# Tuning a minibinder against a mycobacterial GIY-YIG nuclease

The binder covered a largely helical face of a GIY-YIG nuclease family protein from Mycobacteroides abscessus. This surface ran along the target's N-terminal helix, across a loop and onto a later helix, with nonpolar side chains in the middle and charged ones at the margins. All structures and binding effects here were computed, not measured.

Target sequence: MSSKGEKRLRSLINQSLRYHTLDDFPGFCYFALLPDGCIKIGYSNTEPLVKSRMKSLSRQYSAPVIPLAVIKGGFVAEAYMHQRFEEYRLPGDGERFTYSAEMAEYIASVQ

Starting 90-residue minibinder: LNKGLTKKEKDKETEKIVEEFLEELSKKIGDGQDKLILRIARNMLKALLQNGDIEMVIKVLGEEAKEAKKNGDPVRFFHTKIKLDFLKSQ

Co-folded model of the target and the binder:
């Protein structure tokens, strides 16, 4: 239930976004399987940088880090995915999440 | 935000809020991000604050962010949520 003023504000939001999709925003968001079984959700400006990031992480962990999914939209996509899976976020400063069934289903859907 | 202010004072306060928002957003997204994010973010927040008081803008942004998350709309979610979080932190 919206007032006339609220409907006007929604119209302005719609106008600002009318012709934009996730593909308009450069970069990639990745879901990387870490050696401990957790998922890192991160972003990179280019696809080659995603591969470089996986190699760097694999070196840091001294074990393979496997990219399970890579989607377009960079920082915008990453921000959404962090919020979508926020209840699975692990404590600390990292971008690490429990590998939930919900996340596995999403990853399978975008492969 | 606009109680007791002239139109000129209202416009100045809006520009101040928008500039503070862009400064904070630039820090979060870092250098090398597409200028499109910043352009959309600036224009949307300015339009909202010019057309509603801050309490109504916060309400509408919150409702839109919730709906965008529910509907799987990343672009709408990002642009509504980031502004909502900023305004509530003021």
């Amino acid at each position: 239930m919206s007032s006339k003023g609220e409907k006007r504000l929604r119209s302005l939001i719609n106008q600002s976004l009318r012709y934009h999709t996730l593909d308009d925003f450069p970069g990639f968001c990745y879901f990387a399987l870490l050696p401990d079984g957790c998922i890192k959700i991160g972003y990179s400006n280019t696809e080659p940088l995603v591969k470089s990031r996986m190699k760097s992480l694999s070196r840091q962990y001294s074990a393979p880090v496997i990219p399970l999914a890579v989607i377009k939209g960079g920082f915008v996509a990453e921000a959404y995915m962090h919020q979508r899976f926020e209840e699975y976020r692990l404590p600390g400063d990292g971008e690490r999440f429990t590998y939930s069934a919900e996340m596995a289903e999403y990853i399978a859907s975008v492969q | 935000l606009n109680k007791g202010l002239t139109k000129k004072e209202k416009d100045k306060e809006t520009e101040k809020i928008v500039e503070e928002f862009l400064e904070e957003l630039s820090k979060k997204i870092g250098d090398g991000q597409d200028k499109l994010i910043l352009r959309i973010a600036r224009n949307m927040l300015k339009a909202l604050l010019q057309n509603g008081d801050i309490e109504m803008v916060i309400k509408v942004l919150g409702e839109e962010a919730k709906e965008a998350k529910k509907n799987g709309d990343p672009v709408r979610f990002f642009h509504t949520k980031i502004k909502l979080d900023f305004l509530k932190s003021q």

Each round was compared with the reference, the best design up to that point. Replaced residues belong to the binder, and the residues they touch belong to the target.

## Gly52→Val/His79→Phe

Gly52, in a loop, grazed the target's Leu9, while His79 in helix 4 rested on Leu17. The pair came out ahead in the prediction and became the reference. Phe79 kept Leu17 and added Phe25, whereas Val52 found no stable partner. A nonpolar ring plausibly suited that hydrophobic patch better than histidine, though neither replacement was tried alone.

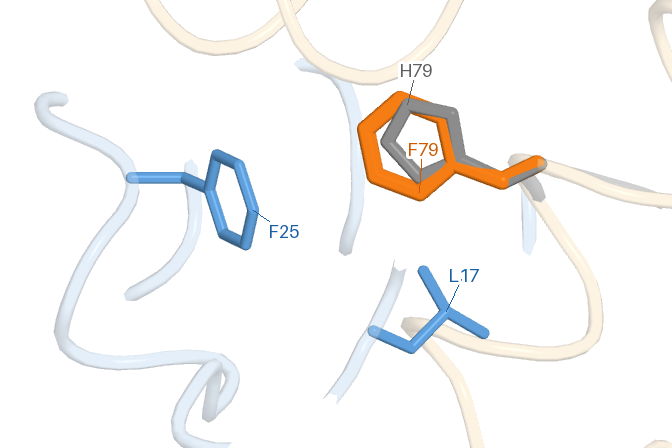
His79→Phe beside target Leu17 and Phe25, with the old side chain gray, the new one orange and target residues blue. Throughout, dashed lines are the polar contacts of just the one model drawn; only those that persist from model to model count as bonds in the text.

## Lys69→Leu

Lys69 in helix 3 lay against the target's Gln83 and hydrogen-bonded to its backbone. Leucine was predicted to improve binding and was carried forward. It gave up the hydrogen bond but packed against Tyr80, Gln83 and Arg84. Broader packing probably outweighed that bond, and removing a positive charge near Arg84 may have helped.

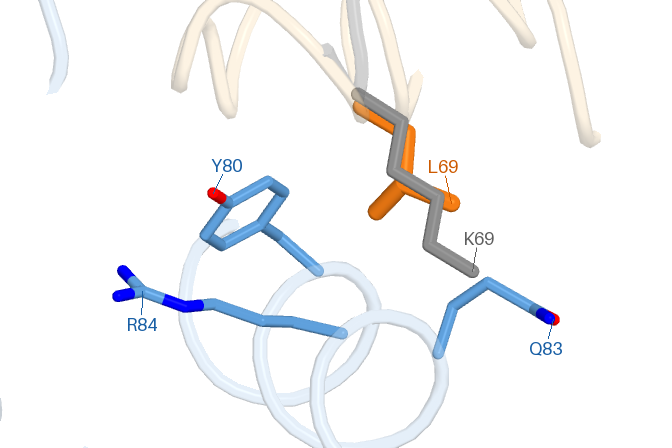
Lys69→Leu with target Tyr80, Gln83 and Arg84.

## Asn51→His/Glu64→Pro

In the reference, Asn51 hydrogen-bonded to the target's Arg8, and Glu64 leaned on Ile13 while forming a salt bridge with Arg10. Predicted affinity was far lower, and the pair was dropped. No reliable pose emerged. Proline would remove the salt bridge and could disrupt helix 3, but the histidine's share was unknown.

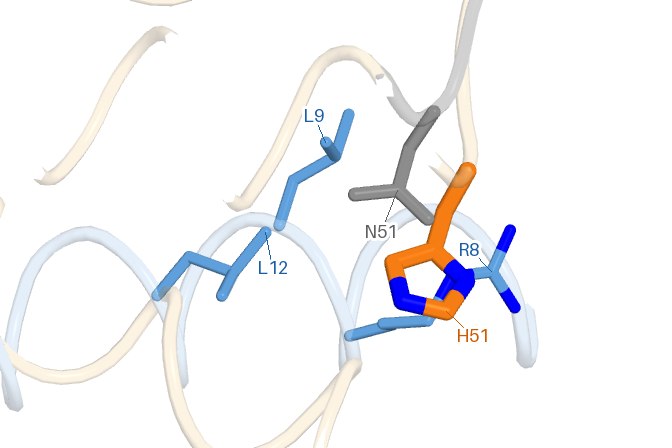
Asn51→His overlaid on the reference pose, near target Arg8, Leu9 and Leu12.

## Leu69→Gln/Pro74→Trp

Leu69 covered the target's Tyr80, Gln83 and Arg84, and Pro74 sat between Leu22 and Tyr80. The calculation strongly disfavored this variant, so the reference stood. The binder could not be placed with confidence. Tryptophan may have been too large for the proline's niche, and glutamine made a nonpolar contact polar.

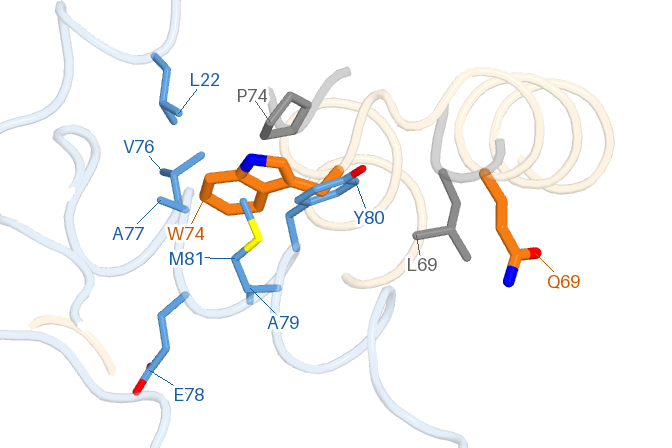
Leu69→Gln/Pro74→Trp overlaid on the reference pose, near target Leu22, Val76 and Tyr80.

## Met44→Phe/Asn51→Asp

Met44 in helix 2 spanned the target's Ile13, Ser16 and Leu17, while Asn51 bonded to Arg8. These replacements were expected to reduce affinity sharply and were discarded. Neither new residue held a steady contact, even though aspartate could in principle pair with arginine. A rigid ring perhaps could not follow the surface as methionine did.

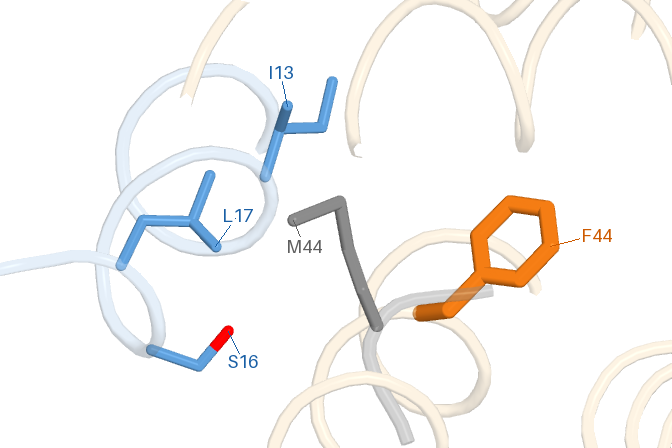
Met44→Phe with target Ile13, Ser16 and Leu17.

## Met44→Ile/Met56→Lys

Besides Met44 on the target's Ile13, Ser16 and Leu17, this round changed Met56, which touched Gly5, Glu6 and Leu9. The variant came out behind in the prediction and was set aside. Lys56 kept those neighbors, but Ile44 lost Ile13, as did the binder's Glu64. The shorter, branched isoleucine was the likelier cause.

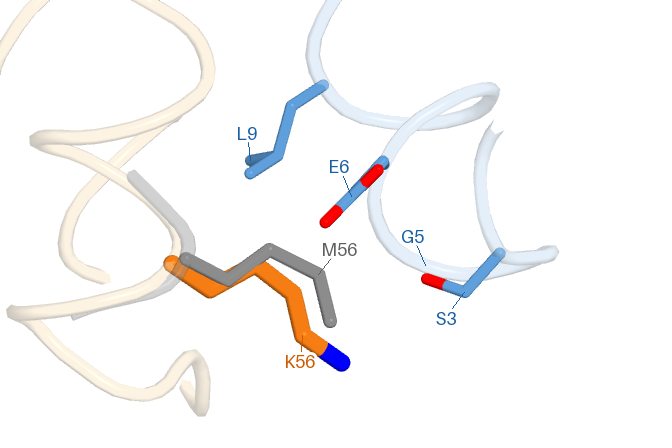
Met56→Lys with target Gly5, Glu6 and Leu9.

## Lys59→Tyr/Ala68→Tyr

Lys59 formed a salt bridge with the target's Glu6, and Ala68 only brushed Tyr80. With two tyrosines, predicted affinity was much lower, and neither was kept. The binder shifted, leaving both rings without stable partners. Added bulk may have prevented the earlier fit, although which ring mattered was unresolved.

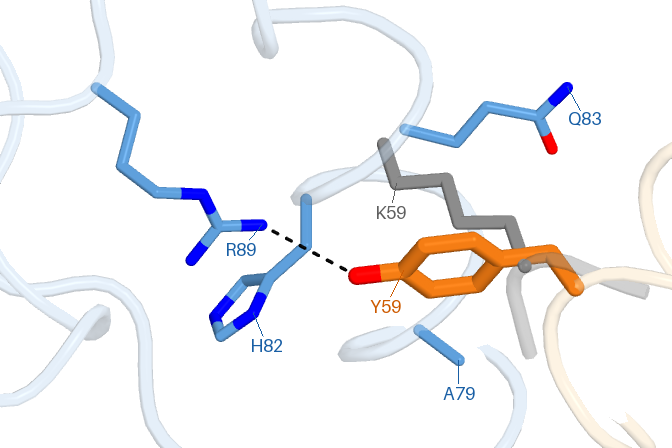
Lys59→Tyr with the old binder overlaid on the new pose, near target Ala79, His82, Gln83 and Arg89.

## Ile37→Thr/Arg76→Ser

Ile37 nestled against the target's Phe25 and Val76. The binder's Arg76 hydrogen-bonded to Asn14 and lay along Leu17. The pair was predicted to impair binding and was rejected. Both smaller, polar residues made only glancing contact and the Asn14 bond disappeared, suggesting a cost in lost reach and nonpolar packing.

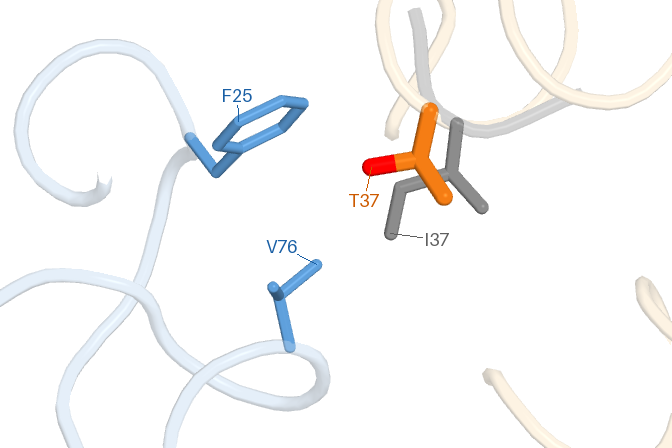
Ile37→Thr with target Phe25 and Val76.

## Arg76→Lys/Phe78→Ala

Arg76 engaged the target's Asn14 and Leu17, while Phe78 packed against Phe75, Val76 and Ala79. The calculation disfavored the combination, leaving the reference in place. Lysine preserved both of arginine's interactions, but Ala78 reached only Val76. That pointed to the missing ring, without isolating it.

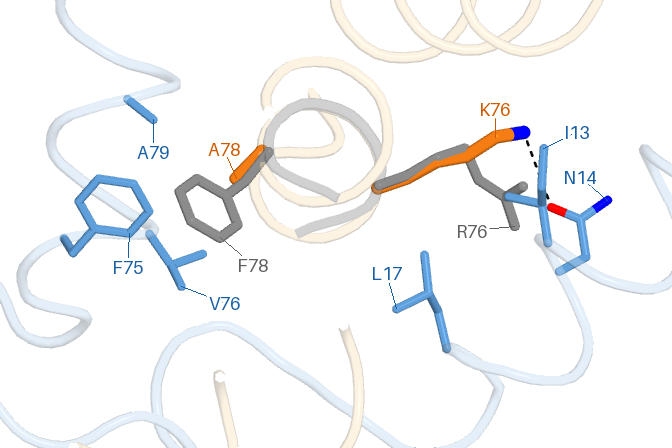
Arg76→Lys/Phe78→Ala with target Asn14, Leu17, Phe75, Val76 and Ala79.

## Ala47→Gly

Ala47 in helix 2 set its methyl group against the target's Leu12. Predicted affinity was essentially unchanged, and alanine stayed. Glycine hardly reached Leu12, so this small contact apparently contributed little.

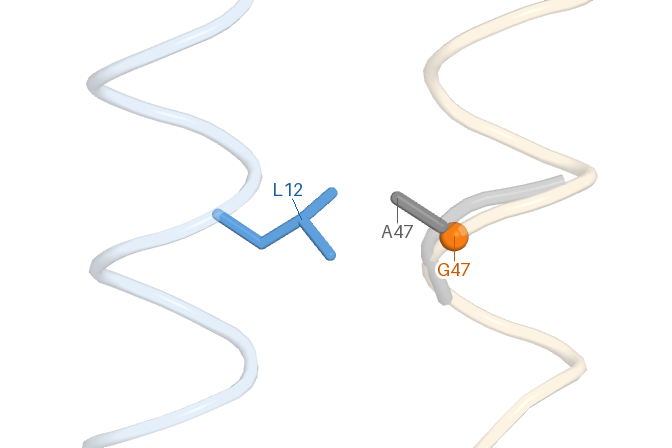
Ala47→Gly with target Leu12.

## Leu36→Arg/Glu67→Asn

Leu36 touched the target's His20, Asp24 and Phe25, while Glu67 skimmed Arg10. The variant came out about level in the prediction and was not adopted. Arg36 retained Phe25 and hydrogen-bonded to the Asp24 backbone, perhaps offsetting the packing it lost. Asn67 had no consistent partner.

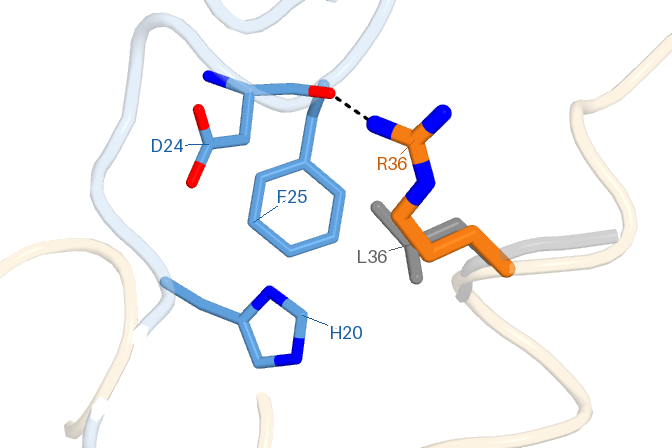
Leu36→Arg with target His20, Asp24 and Phe25.

## Met56→Ala/Lys59→His

Met56 lay on the target's Gly5, Glu6 and Leu9, and Lys59 paired with Glu6. The calculation showed no clear preference, so the reference remained. Ala56 touched only Met1, His59 hydrogen-bonded to Glu6, and the binder's Glu63 lost both its salt bridge to Arg10 and its unfavorable approach to Glu6. This edge seemed accommodating.

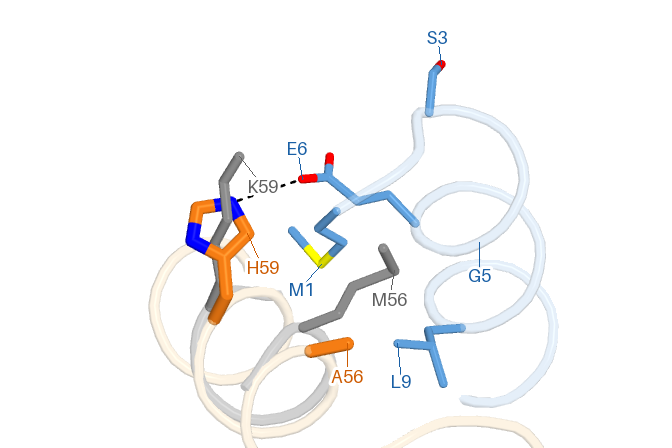
Met56→Ala/Lys59→His with target Met1, Gly5, Glu6 and Leu9.

## Glu64→Phe

Glu64 packed against the target's Arg10 and Ile13, its carboxylate paired with the arginine. This single replacement was predicted to impair binding severely and was dropped. The calculation gave no trustworthy pose. Loss of the charge pair, crowding by the ring, or both could have been responsible.

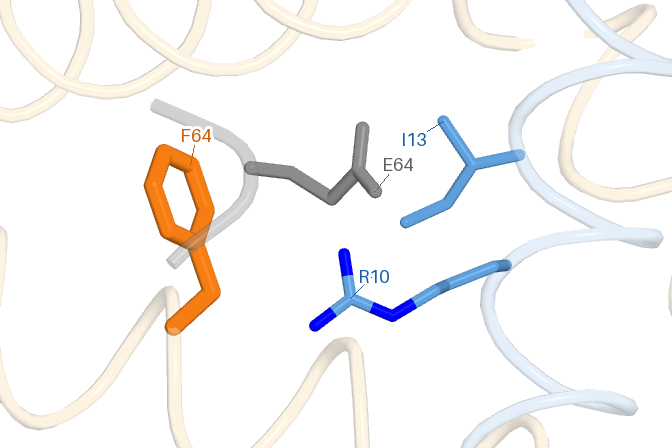
Glu64→Phe overlaid on the reference pose, near target Arg10 and Ile13.

## Leu48→Ile/Glu67→Asp

Leu48 bridged the target's Leu9, Leu12 and Ile13, whereas Glu67 made only passing contact with Arg10. Predicted affinity was lower, and the reference was retained. Ile48 kept just Leu9, Asp67 had no steady partner, and the binder's Arg76 lost its bond to Asn14. Isoleucine's branching near the backbone probably fitted this patch less well.

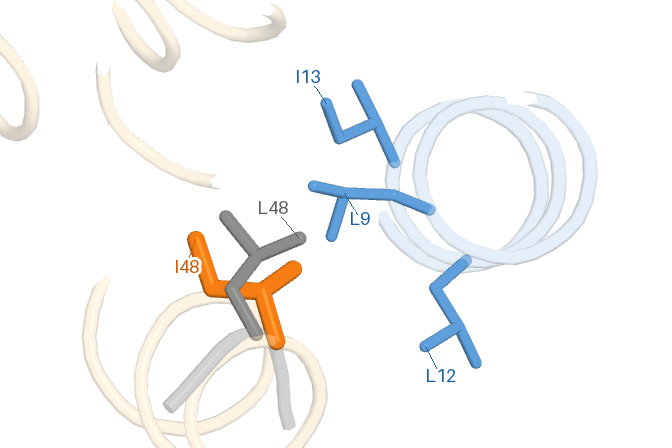
Leu48→Ile with target Leu9, Leu12 and Ile13.

## Asp31→Arg/Gly72→His

Both were loop residues: Asp31 had no regular partner, and Gly72 grazed the target's Tyr80. The replacements were expected to leave affinity about the same and were not carried forward. Arg31 remained unengaged, while His72 hydrogen-bonded to Tyr80 and packed against Arg84. The contacts did not explain why no gain followed.

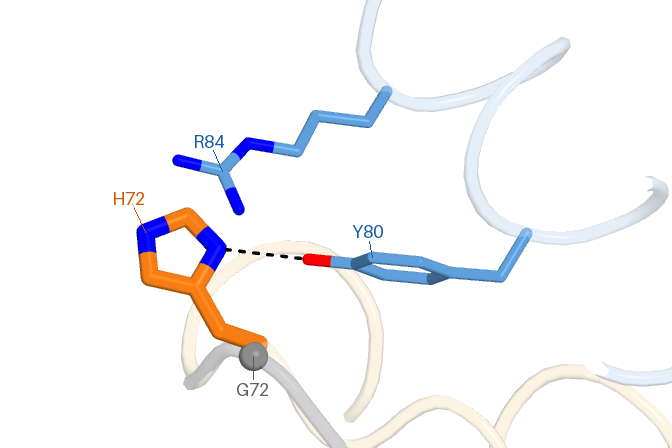
Gly72→His with target Tyr80 and Arg84.

## Glu64→Asp/Leu69→Ala

Glu64 held the target's Arg10 and Ile13, and Leu69 covered Tyr80, Gln83 and Arg84. Shortening both was expected to reduce affinity, and the variant was discarded. Asp64 kept Ile13 but lost the salt bridge despite carrying the same charge, while Ala69 scarcely met Tyr80 and Gln83. Length seemed to matter at one or both positions.

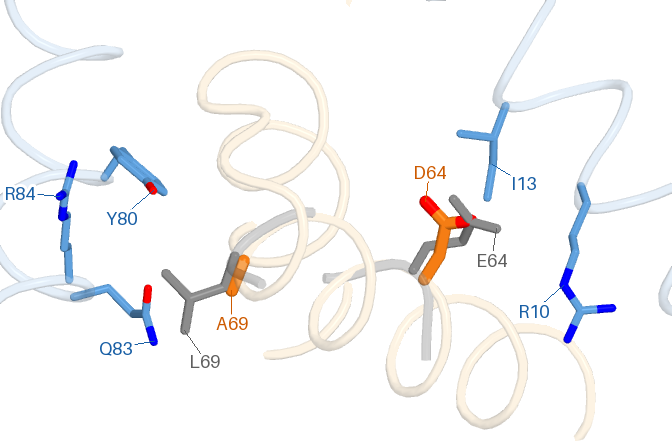
Glu64→Asp/Leu69→Ala with target Arg10, Ile13, Tyr80, Gln83 and Arg84.

## Lys59→Glu

This replacement reversed the charge of Lys59, the salt-bridge partner of the target's Glu6. Predicted binding hardly moved, and lysine stayed. Glu59 sat close to Glu6 despite their like charges, suggesting that the original pair was worth little, perhaps because it was exposed to solvent.

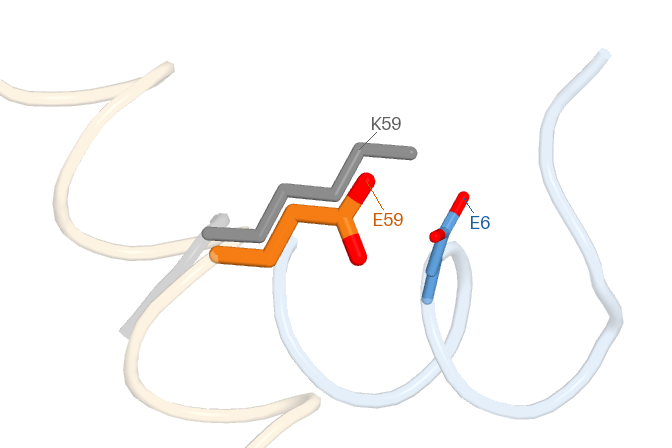
Lys59→Glu with target Glu6.

## Ile29→Val

Ile29 in helix 1 rested on the target's Phe75. Valine came out roughly even in the prediction, leaving the reference unchanged. It still reached Phe75, so the extra carbon appeared dispensable.

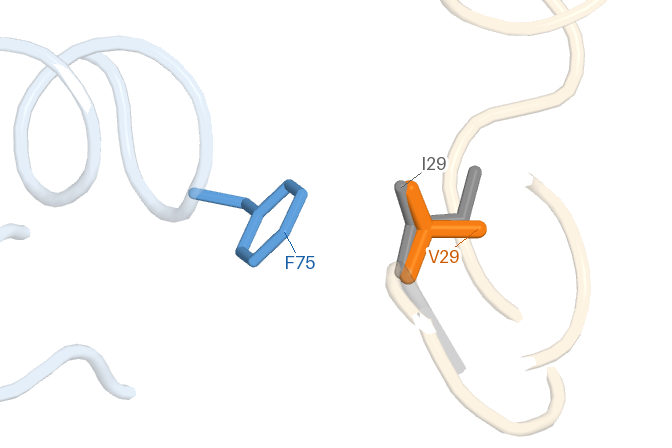
Ile29→Val with target Phe75.

## Met44→Gln/Phe79→Val

Met44 lay across the target's Ile13, Ser16 and Leu17, and Phe79 joined Leu17 to Phe25. The pair fell far behind in the prediction and was rejected. Gln44 hydrogen-bonded to Ser16 and the Ile13 backbone but lost Leu17. Both Val79 and the binder's Ile40 lost Phe25. The new polar bonds apparently could not make up for the thinner hydrophobic core.

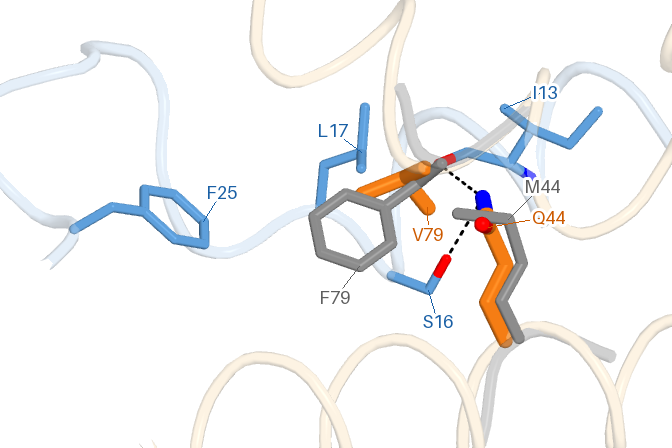
Met44→Gln/Phe79→Val with target Ile13, Ser16, Leu17 and Phe25.

## What the target wants from a binder

The best design carried Gly52→Val/Lys69→Leu/His79→Phe. It came out far ahead of the start in the prediction, with a confidently modelled interface.

Final sequence: LNKGLTKKEKDKETEKIVEEFLEELSKKIGDGQDKLILRIARNMLKALLQNVDIEMVIKVLGEEAKEALKNGDPVRFFFTKIKLDFLKSQ

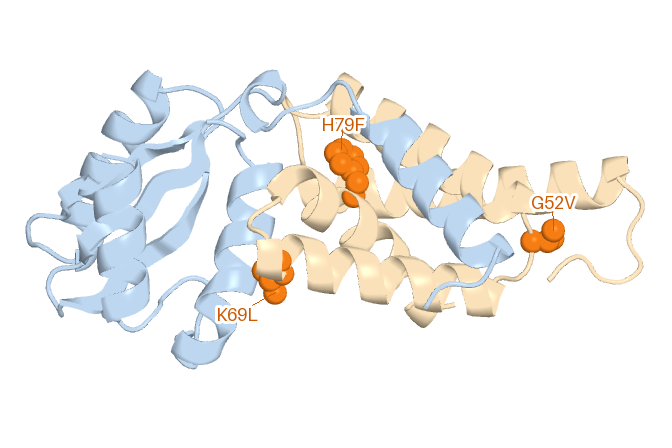
The final complex, with the target pale blue, the binder pale orange and side chains that differ from the start as orange spheres.

The predictions favored close nonpolar packing across the middle of the site. Binder position 44 suited a long, flexible methionine over the target's Ile13 and Leu17, and position 48 a leucine across Leu9, Leu12 and Ile13. Ile37 and Phe79 covered the target's Phe25, while Phe78 supplied a ring against its Phe75, Val76 and Ala79. Most of these preferences were inferred from paired replacements.

Single replacements gave firmer evidence. The calculation preferred leucine to lysine at binder position 69, against the target's Tyr80, Gln83 and Arg84, and strongly preferred glutamate to phenylalanine at 64, where the acid reached Arg10. At binder position 76, either arginine or lysine maintained the modelled bond to Asn14.

Binder positions 29, 31, 36, 47, 56, 59, 67 and 72 each accepted at least one replacement with little predicted effect, and extra hydrogen bonds did not by themselves signal a gain. The predictions argued against shrinking the core side chains or making them polar, against proline in helix 3, and against variants placing large rings at binder positions 44, 64, 68 or 74.